# Mutating a nanobody against a bacteriocin immunity protein

The target is a bacteriocin immunity protein: MITLSGKDLIELLDFISPDRESDPEQLETEVSVIKMDKTFASGEGDIRPPGVYAYLTEYPDEGLYGPLGSAE

The starting nanobody, numbered sequentially along its chain: QVQLVESGGGLVQAGDSLRLSCAASGRDFSNYAMAWFRQAPGKEREFVAAISMSGRTAYYADSVRGRFTISKDNAKNTVNLRMNSLKSEDTAIYYCAARQGGYVRRSVKPSSYDYWGQGTQVTVSS

Predicted complex (target, then binder):
Amino acid sequence: MITLSGKDLIELLDFISPDRESDPEQLETEVSVIKMDKTFASGEGDIRPPGVYAYLTEYPDEGLYGPLGSAE
Amino acid sequence: QVQLVESGGGLVQAGDSLRLSCAASGRDFSNYAMAWFRQAPGKEREFVAAISMSGRTAYYADSVRGRFTISKDNAKNTVNLRMNSLKSEDTAIYYCAARQGGYVRRSVKPSSYDYWGQGTQVTVSS
Repeated sequence: MITLSGKDLIELLDFISPDRESDPEQLETEVSVIKMDKTFASGEGDIRPPGVYAYLTEYPDEGLYGPLGSAE
Repeated sequence: QVQLVESGGGLVQAGDSLRLSCAASGRDFSNYAMAWFRQAPGKEREFVAAISMSGRTAYYADSVRGRFTISKDNAKNTVNLRMNSLKSEDTAIYYCAARQGGYVRRSVKPSSYDYWGQGTQVTVSS
């Protein structure tokens, strides 16, 4: 189970549609959300903490965004 | 809230290679897609290359494809541009740029990027 706040939903919206004002088609982008229970390696030498992460469903190789709730 | 500083520019001869670096400071570098743009005198800033948050997906302007390679090191908070077979037409100020999120293939305009370095000059003489 993944529980998200309204702030998390806004953060996801900004992730999938950073240019939505000039390119509203970005709002049609599918996002996949996963929960990582332990520290993990997400790339060459890149260690990430536990948390809820997201990726673009059509472009998973572009990477994982997160953890949610860590942005100021 | 990422700060970007470019380095590695200089004067080189046509046919030479050069490697530009962009050091990023701030948090959550892994959440940023990165790009290089360039601006020649009297011209608008033009897209050169972009790389995804993971560093695994890259996109290039047609004018540099096959000659330039962008790479990203999330552990060292750096982005690099290796430029081979340089031409006089490559003379420009090169800028590192960043944004959160992942649409690199559609992010070819300067307005797609929120954070910019101050630039590094590359001059290619014949």

All structures and binding outcomes described here are computed predictions, not measurements.

## Step 1: Ile53

The binder takes isoleucine in place of Met53, in CDR2. The methionine lies against the target's Phe15, Gly63, Leu64 and Tyr65, and its backbone hydrogen-bonds to that of target Glu62. The variant ranks worse than the starting design. It has no reliable modelled pose, so its contacts are unknown, but a shorter, branched side chain may fit this patch less well than flexible methionine.

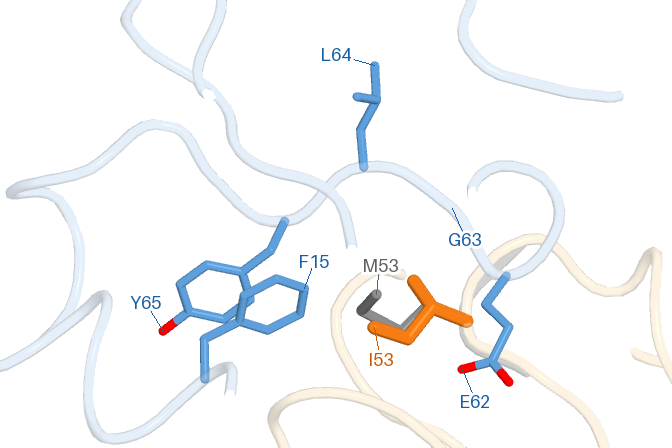
Isoleucine (orange) in place of Met53 (gray), overlaid on the earlier pose, with target Phe15, Leu64 and Tyr65 in blue. Dashes in these pictures mark polar contacts in a single prediction; a bond that most other predictions lack is treated as absent in the text.

## Step 2: Arg31, His54 and Tyr102

This step puts arginine in place of Asn31, histidine in place of Ser54 and tyrosine in place of Gly102, one in each CDR. Asn31 hydrogen-bonds to the target's Arg48 and Gly66 backbone and rests on its Tyr65. Ser54 bonds to the target backbone at Asp61 and Glu62, while Gly102 grazes target Phe15, Leu56 and Glu62.

The result ranks far worse than the start and cannot be placed with confidence. Repulsion from target Arg48 and crowding at the two small residues are both plausible.

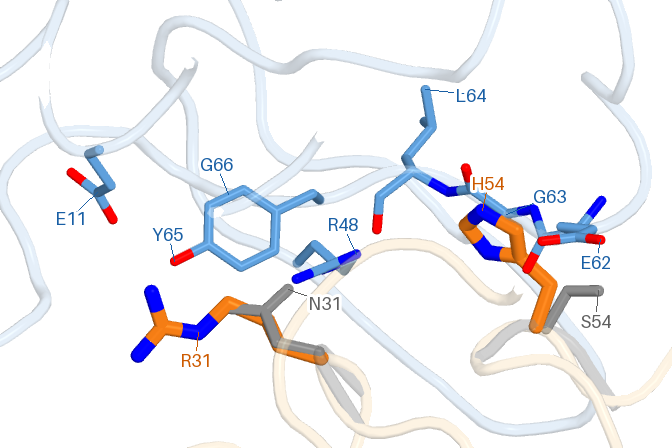
Binder mutations His54 and Arg31, overlaid on the earlier pose near target Arg48, Glu62 and Tyr65.

## Step 3: Arg52, Gln53 and Asn54

CDR2 receives arginine in place of Ser52, glutamine in place of Met53 and asparagine in place of Ser54. Ser52 sits against target Glu62, whose backbone the other two hold. Against the start this ranks far worse, with no dependable pose. Glutamine has roughly methionine's reach, but its polar amide may suit the greasy patch poorly, and either neighbour could add to the loss.

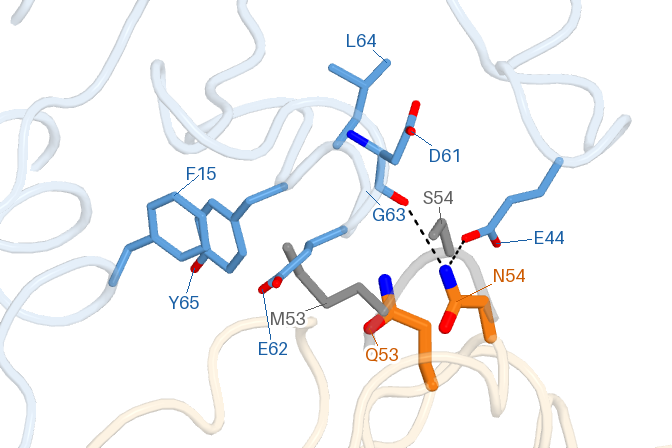
Binder mutations Gln53 and Asn54, with target Phe15, Glu62 and Tyr65.

## Step 4: Ala53

Alanine in place of Met53 trims the side chain that meets target Phe15, Leu64 and Tyr65 to a methyl group. The design ranks far worse than the start, and its position on the target is uncertain. Since alanine can still make backbone hydrogen bonds, the loss probably reflects methionine's side-chain packing, which isoleucine may partly supply.

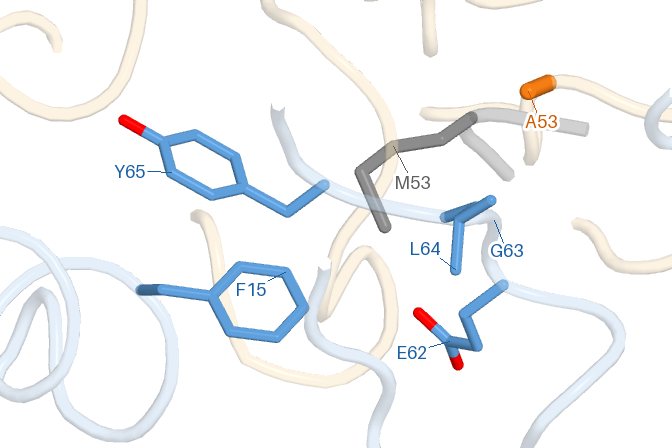
Alanine in place of Met53, with target Phe15, Leu64 and Tyr65.

## Step 5: Leu28, Leu52 and Asp102

Here we have leucine in place of Asp28, leucine in place of Ser52 and aspartate in place of Gly102. Asp28, in CDR1, only brushes target Ser70, and the other two both border target Glu62. The combination ranks worse than the start. No clear pose emerges, though a carboxylate near that glutamate, or extra bulk at binder position 52, could be responsible.

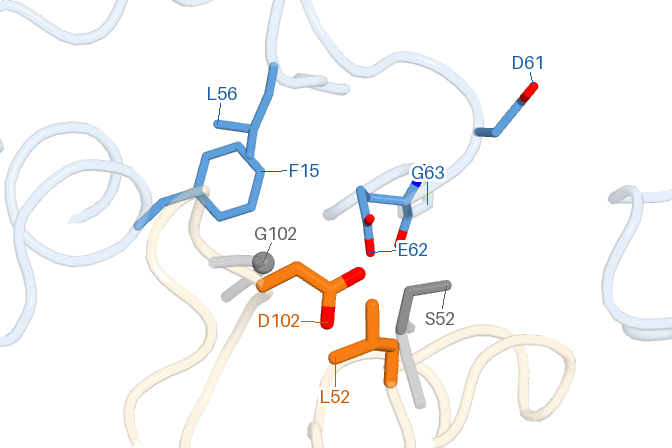
Binder mutations Asp102 and Leu52, with target Phe15, Leu56 and Glu62.

## Step 6: Ile31

The single mutation is isoleucine in place of Asn31, the CDR1 residue bonded to the target's Arg48 and Gly66 backbone. It ranks far worse than the start and leaves the pose unresolved. Isoleucine is similar in size, but its side chain can neither donate nor accept a hydrogen bond, which suggests that the amide matters.

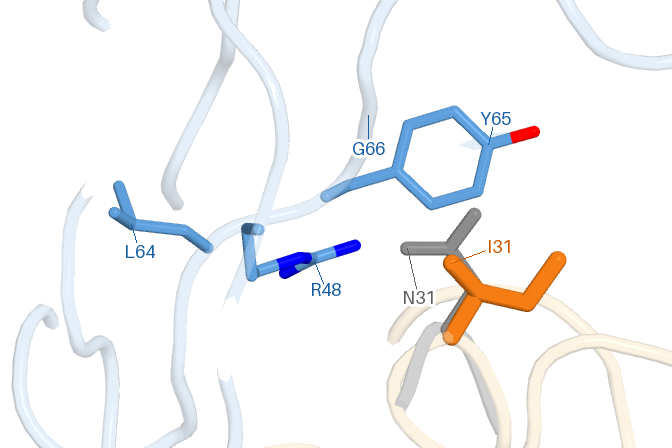
Isoleucine in place of Asn31, overlaid on the earlier pose near target Arg48, Tyr65 and Gly66.

## Step 7: Tyr53 and Asn54

Tyrosine in place of Met53 and asparagine in place of Ser54 alter the pair that lies along the target from Asp61 to Tyr65. The ranking is far worse than the start's, without a trustworthy pose. A rigid ring may not settle where methionine does, although the asparagine's effect cannot be separated out.

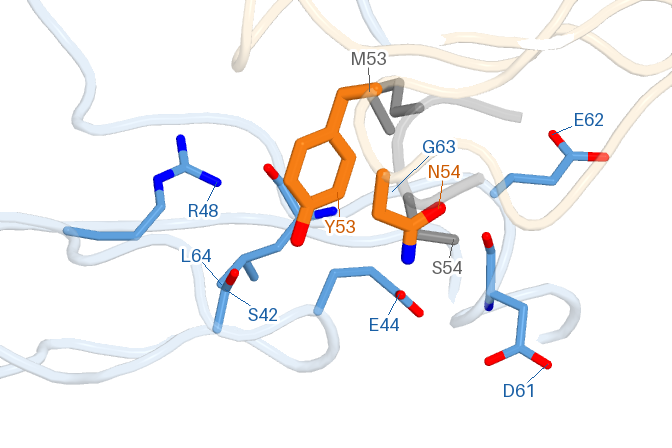
Binder mutations Tyr53 and Asn54, with target Arg48, Asp61, Glu62 and Leu64.

## Step 8: Asp31, His104 and Tyr112

The mutations are aspartate in place of Asn31 and, in CDR3, histidine in place of Val104 and tyrosine in place of Ser112. Asn31 bridges target Arg48 and Gly66, while Val104 and Ser112 lightly touch target Glu62 and Asp19, respectively. This variant ranks far worse than the start and finds no convincing pose. Aspartate lacks asparagine's side-chain hydrogen-bond donor, which the target backbone may need, but the CDR3 changes cloud that reading.

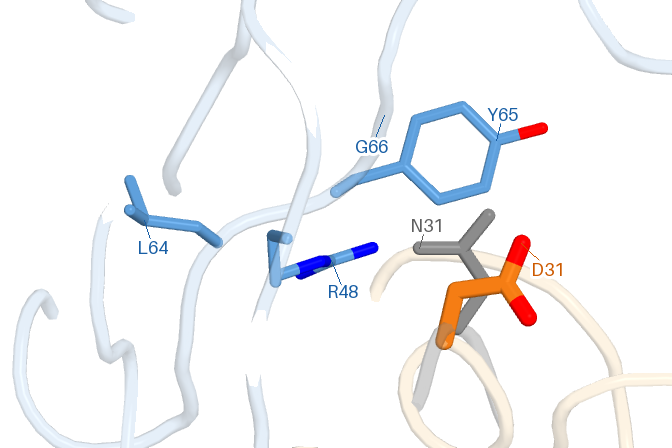
Aspartate in place of Asn31, overlaid on the earlier pose near target Arg48 and Gly66.

## Step 9: Asn52, Tyr57 and Asn102

This variant carries asparagine in place of Ser52, tyrosine in place of Thr57 and asparagine in place of Gly102. All three original residues adjoin target Glu62, with Thr57 of CDR2 just skimming it and its neighbour Asp61. Compared with the start, it ranks far worse. The pose is unreliable, but every replacement is larger, so crowding is a reasonable guess.

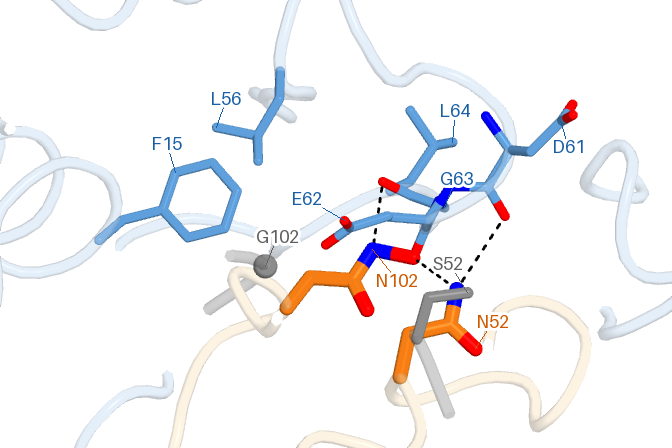
Binder mutations Asn102 and Asn52, with target Phe15, Leu56 and Glu62.

## Step 10: Met30, Lys52 and Trp105

Next come methionine in place of Ser30, lysine in place of Ser52 and tryptophan in place of Arg105. Ser30, in CDR1, hydrogen-bonds to target Asp46, and the others lean on target Glu62 and Tyr59, respectively. Together they rank far worse than the start, with no settled pose. Losing the Ser30 hydroxyl may hurt, and lysine may be too long for its site despite the favorable charge.

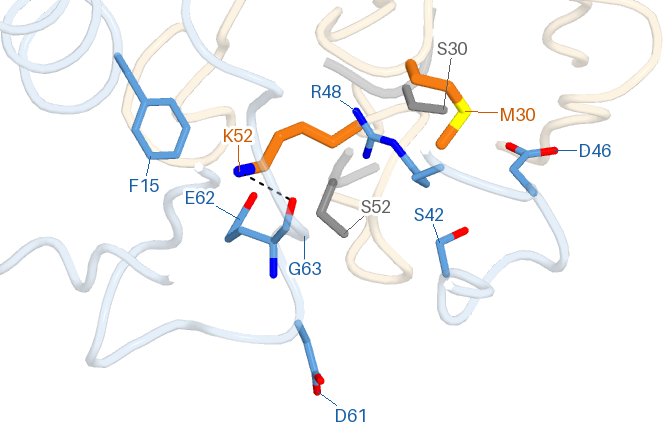
Binder mutations Met30 and Lys52, with target Asp46, Arg48 and Glu62.

## Step 11: Tyr52, Tyr100 and Leu101

The binder gets tyrosine in place of Ser52, tyrosine in place of Gln100 and leucine in place of Gly101. Ser52 abuts target Glu62, and the two CDR3 residues make glancing contact with target Tyr65 and Phe15, respectively. This ranks worse than the start. The added bulk may be hard to accommodate, but there is no firm pose to show where.

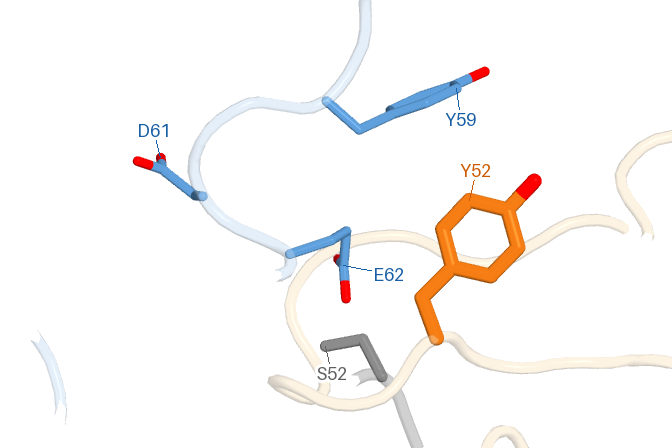
Tyrosine in place of Ser52, with target Tyr59, Asp61 and Glu62.

## Step 12: Ala53, Gly54 and Ser57

CDR2 now has alanine in place of Met53, glycine in place of Ser54 and serine in place of Thr57, all facing the target stretch from Asp61 to Tyr65. The design ranks far worse than the start and lacks a credible pose. The alanine alone causes a large drop in step 4, so the other two mutations are hard to judge.

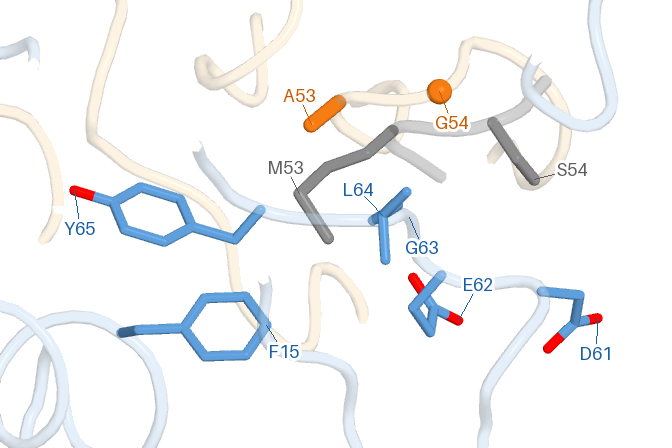
Binder mutations Ala53 and Gly54, with target Phe15, Asp61, Glu62 and Tyr65.

## Step 13: Thr31, Asp103 and Glu112

This step brings threonine in place of Asn31, aspartate in place of Tyr103 and glutamate in place of Ser112. Asn31 bonds to target Arg48 and Gly66, Tyr103 of CDR3 rests on target Gln26, and Ser112 grazes target Asp19. It ranks far worse than the start, its placement uncertain. Threonine may not reproduce the amide's bonds, and the new carboxylates would face an already acidic surface.

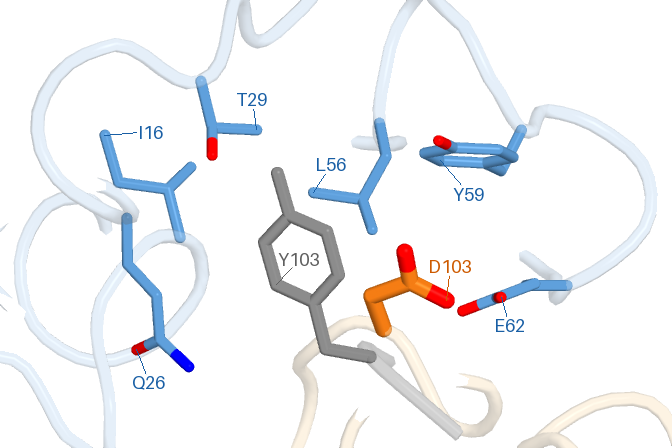
Aspartate in place of Tyr103, overlaid on the earlier pose near target Gln26, Tyr59 and Glu62.

## Step 14: Tyr112

Tyrosine in place of Ser112 changes only the CDR3 residue that brushes target Asp19. The variant ranks better than the start and becomes the best design so far. The tyrosine packs against that aspartate, probably adding contact area where serine scarcely reaches. The same mutation is present in step 8, so that loss likely comes from its companions.

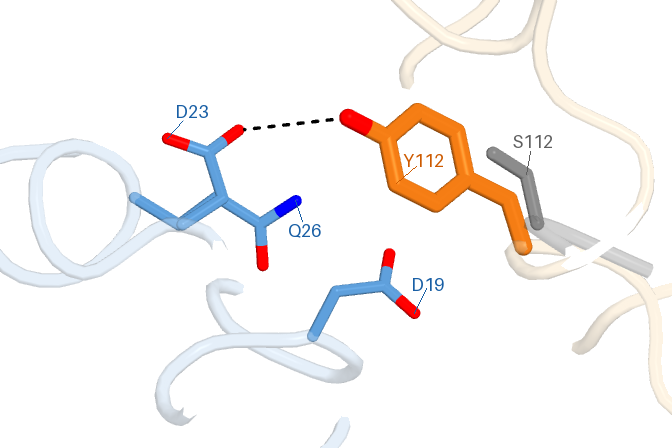
Tyrosine in place of Ser112, with target Asp19, Asp23 and Gln26.

## Step 15: Ile104 and Gly105

With Tyr112 retained, CDR3 takes isoleucine in place of Val104 and glycine in place of Arg105. In the best design so far, the Val104 backbone hydrogen-bonds to target Glu62, and Arg105 only skims target Tyr59 and Glu62. The pair ranks better, and both mutations are carried forward.

Each new residue makes only slight contact with target Glu62, so local contacts do not explain the gain. Elsewhere, binder Ser30 now meets target Arg48, and framework Asn74 forms a backbone hydrogen bond with target Glu44. A more flexible CDR3 may let the nanobody seat itself a little differently.

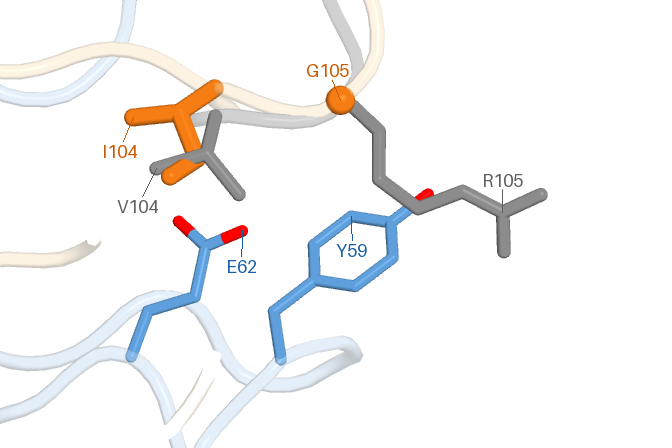
Binder mutations Gly105 and Ile104, with target Tyr59 and Glu62.

## Step 16: Ile52, Phe99 and Trp103

The mutations are isoleucine in place of Ser52, phenylalanine in place of Arg99 and tryptophan in place of Tyr103. Ser52 touches target Glu62, Arg99 of CDR3 forms a salt bridge with target Asp19, and Tyr103 now lies against target Tyr59 and Glu62. This ranks far worse than the best design so far, with no reliable pose. Phenylalanine cannot keep the salt bridge, and the other two may crowd the target glutamate.

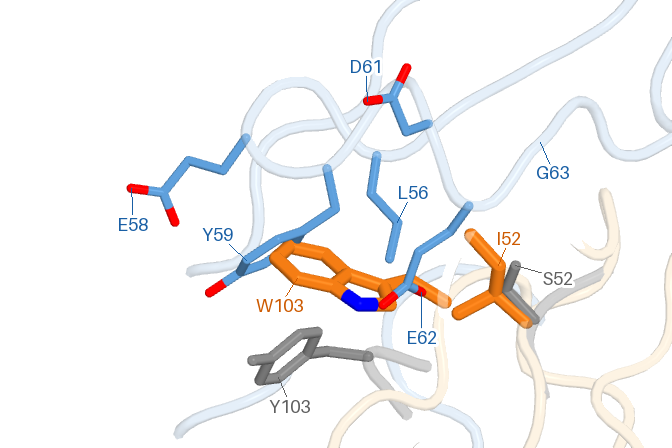
Binder mutations Trp103 and Ile52, overlaid on the earlier pose near target Tyr59 and Glu62.

## Step 17: Thr54, Arg103 and Tyr104

Here the binder has threonine in place of Ser54, arginine in place of Tyr103 and tyrosine in place of Ile104. Ser54 bonds to the target backbone at Glu44, Asp61 and Glu62, Tyr103 rests on target Tyr59 and Glu62, and Ile104 grazes the latter. Beside the best design so far, the variant ranks far worse, and its pose is doubtful. Threonine keeps the hydroxyl, so its extra methyl may be unwelcome, or the cost may lie in CDR3.

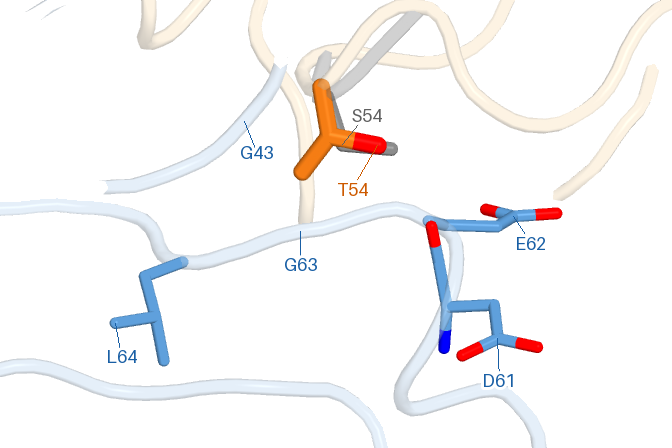
Threonine in place of Ser54, overlaid on the earlier pose near target Asp61 and Glu62.

## Step 18: His103, Asn112 and Lys114

CDR3 receives histidine in place of Tyr103, asparagine in place of Tyr112 and lysine in place of Asp114. Tyr103 packs against target Tyr59 and Glu62, Tyr112 against target Asp19, and Asp114 has no persistent contact. The combination ranks better and takes over as the best design so far.

His103 stays against target Tyr59 and hydrogen-bonds to target Glu62, as the binder's Ile104 backbone now does too. Asn112 hydrogen-bonds to target Asp19. Donors plausibly suit these carboxylates better than packing alone. Lys114 makes no steady contact, though its charge may help near an acidic target. The three contributions cannot be separated.

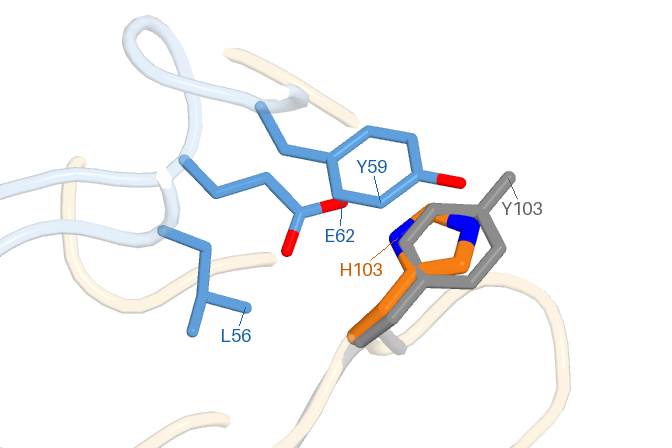
Histidine in place of Tyr103, with target Leu56, Tyr59 and Glu62.

## Step 19: Glu56 and Ala102

This step puts glutamate in place of Arg56 and alanine in place of Gly102. Arg56, in CDR2, lightly touches target Ser42, Gly43 and Asp61, while Gly102 shares a backbone hydrogen bond with target Phe15. The variant ranks far worse than the best design so far.

Glu56 brings a negative charge close to target Asp61. Ala102 keeps the backbone bond and presses on target Phe15 and Leu56. Binder His103 trades target Tyr59 and Glu62 for a bond to the target's Ile16 backbone, Met53 shifts its packing from target Leu64 to Glu62, and Arg99 picks up target Pro18. Charge repulsion, displacement by the new methyl group, or both could explain the loss.

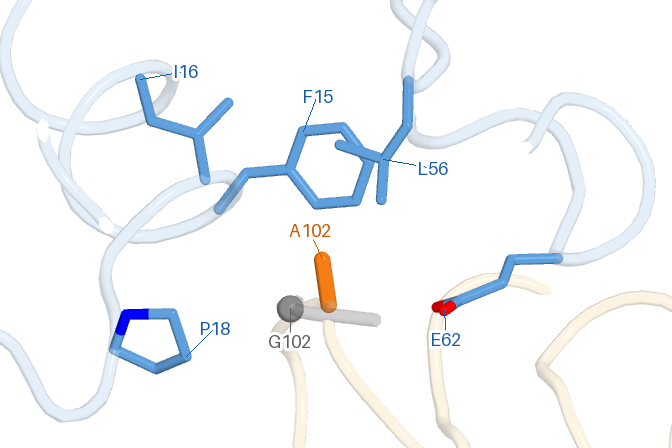
Alanine in place of Gly102, with target Phe15, Ile16 and Leu56.

## The resulting design and what the target favors

The best design overall comes from step 18: QVQLVESGGGLVQAGDSLRLSCAASGRDFSNYAMAWFRQAPGKEREFVAAISMSGRTAYYADSVRGRFTISKDNAKNTVNLRMNSLKSEDTAIYYCAARQGGHIGRSVKPSNYKYWGQGTQVTVSS

It differs from the start by His103, Ile104, Gly105, Asn112 and Lys114, all in CDR3. It ranks far better than the start, and its interface is predicted with confidence.

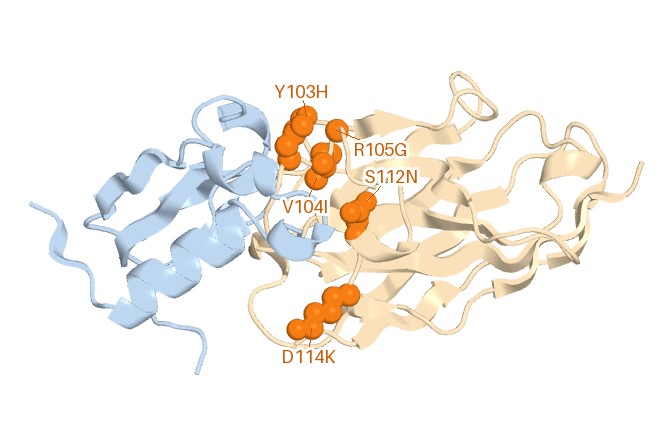
The whole final complex, with the target pale blue, the binder pale orange and the side chains that differ from the start as orange spheres.

The predictions favor a binder that keeps a flexible, nonpolar methionine at position 53, against target Phe15, Leu64 and Tyr65, and an asparagine amide at position 31, between target Arg48 and Gly66. Single mutations support both. They also favor small binder residues at Ser30, Ser52, Ser54 and Gly102, although that evidence comes only from combined mutations.

The room for improvement appears in CDR3, facing the target's carboxylates. The favored arrangement offers binder His103 and the Ile104 backbone to target Glu62, with glycine at binder position 105, and pairs binder Arg99 and Asn112 with target Asp19. For predicted binding, the things to avoid are replacing the binder's Met53 or Asn31 and, more tentatively, enlarging its small interface residues or bringing negative charge up to this acidic surface.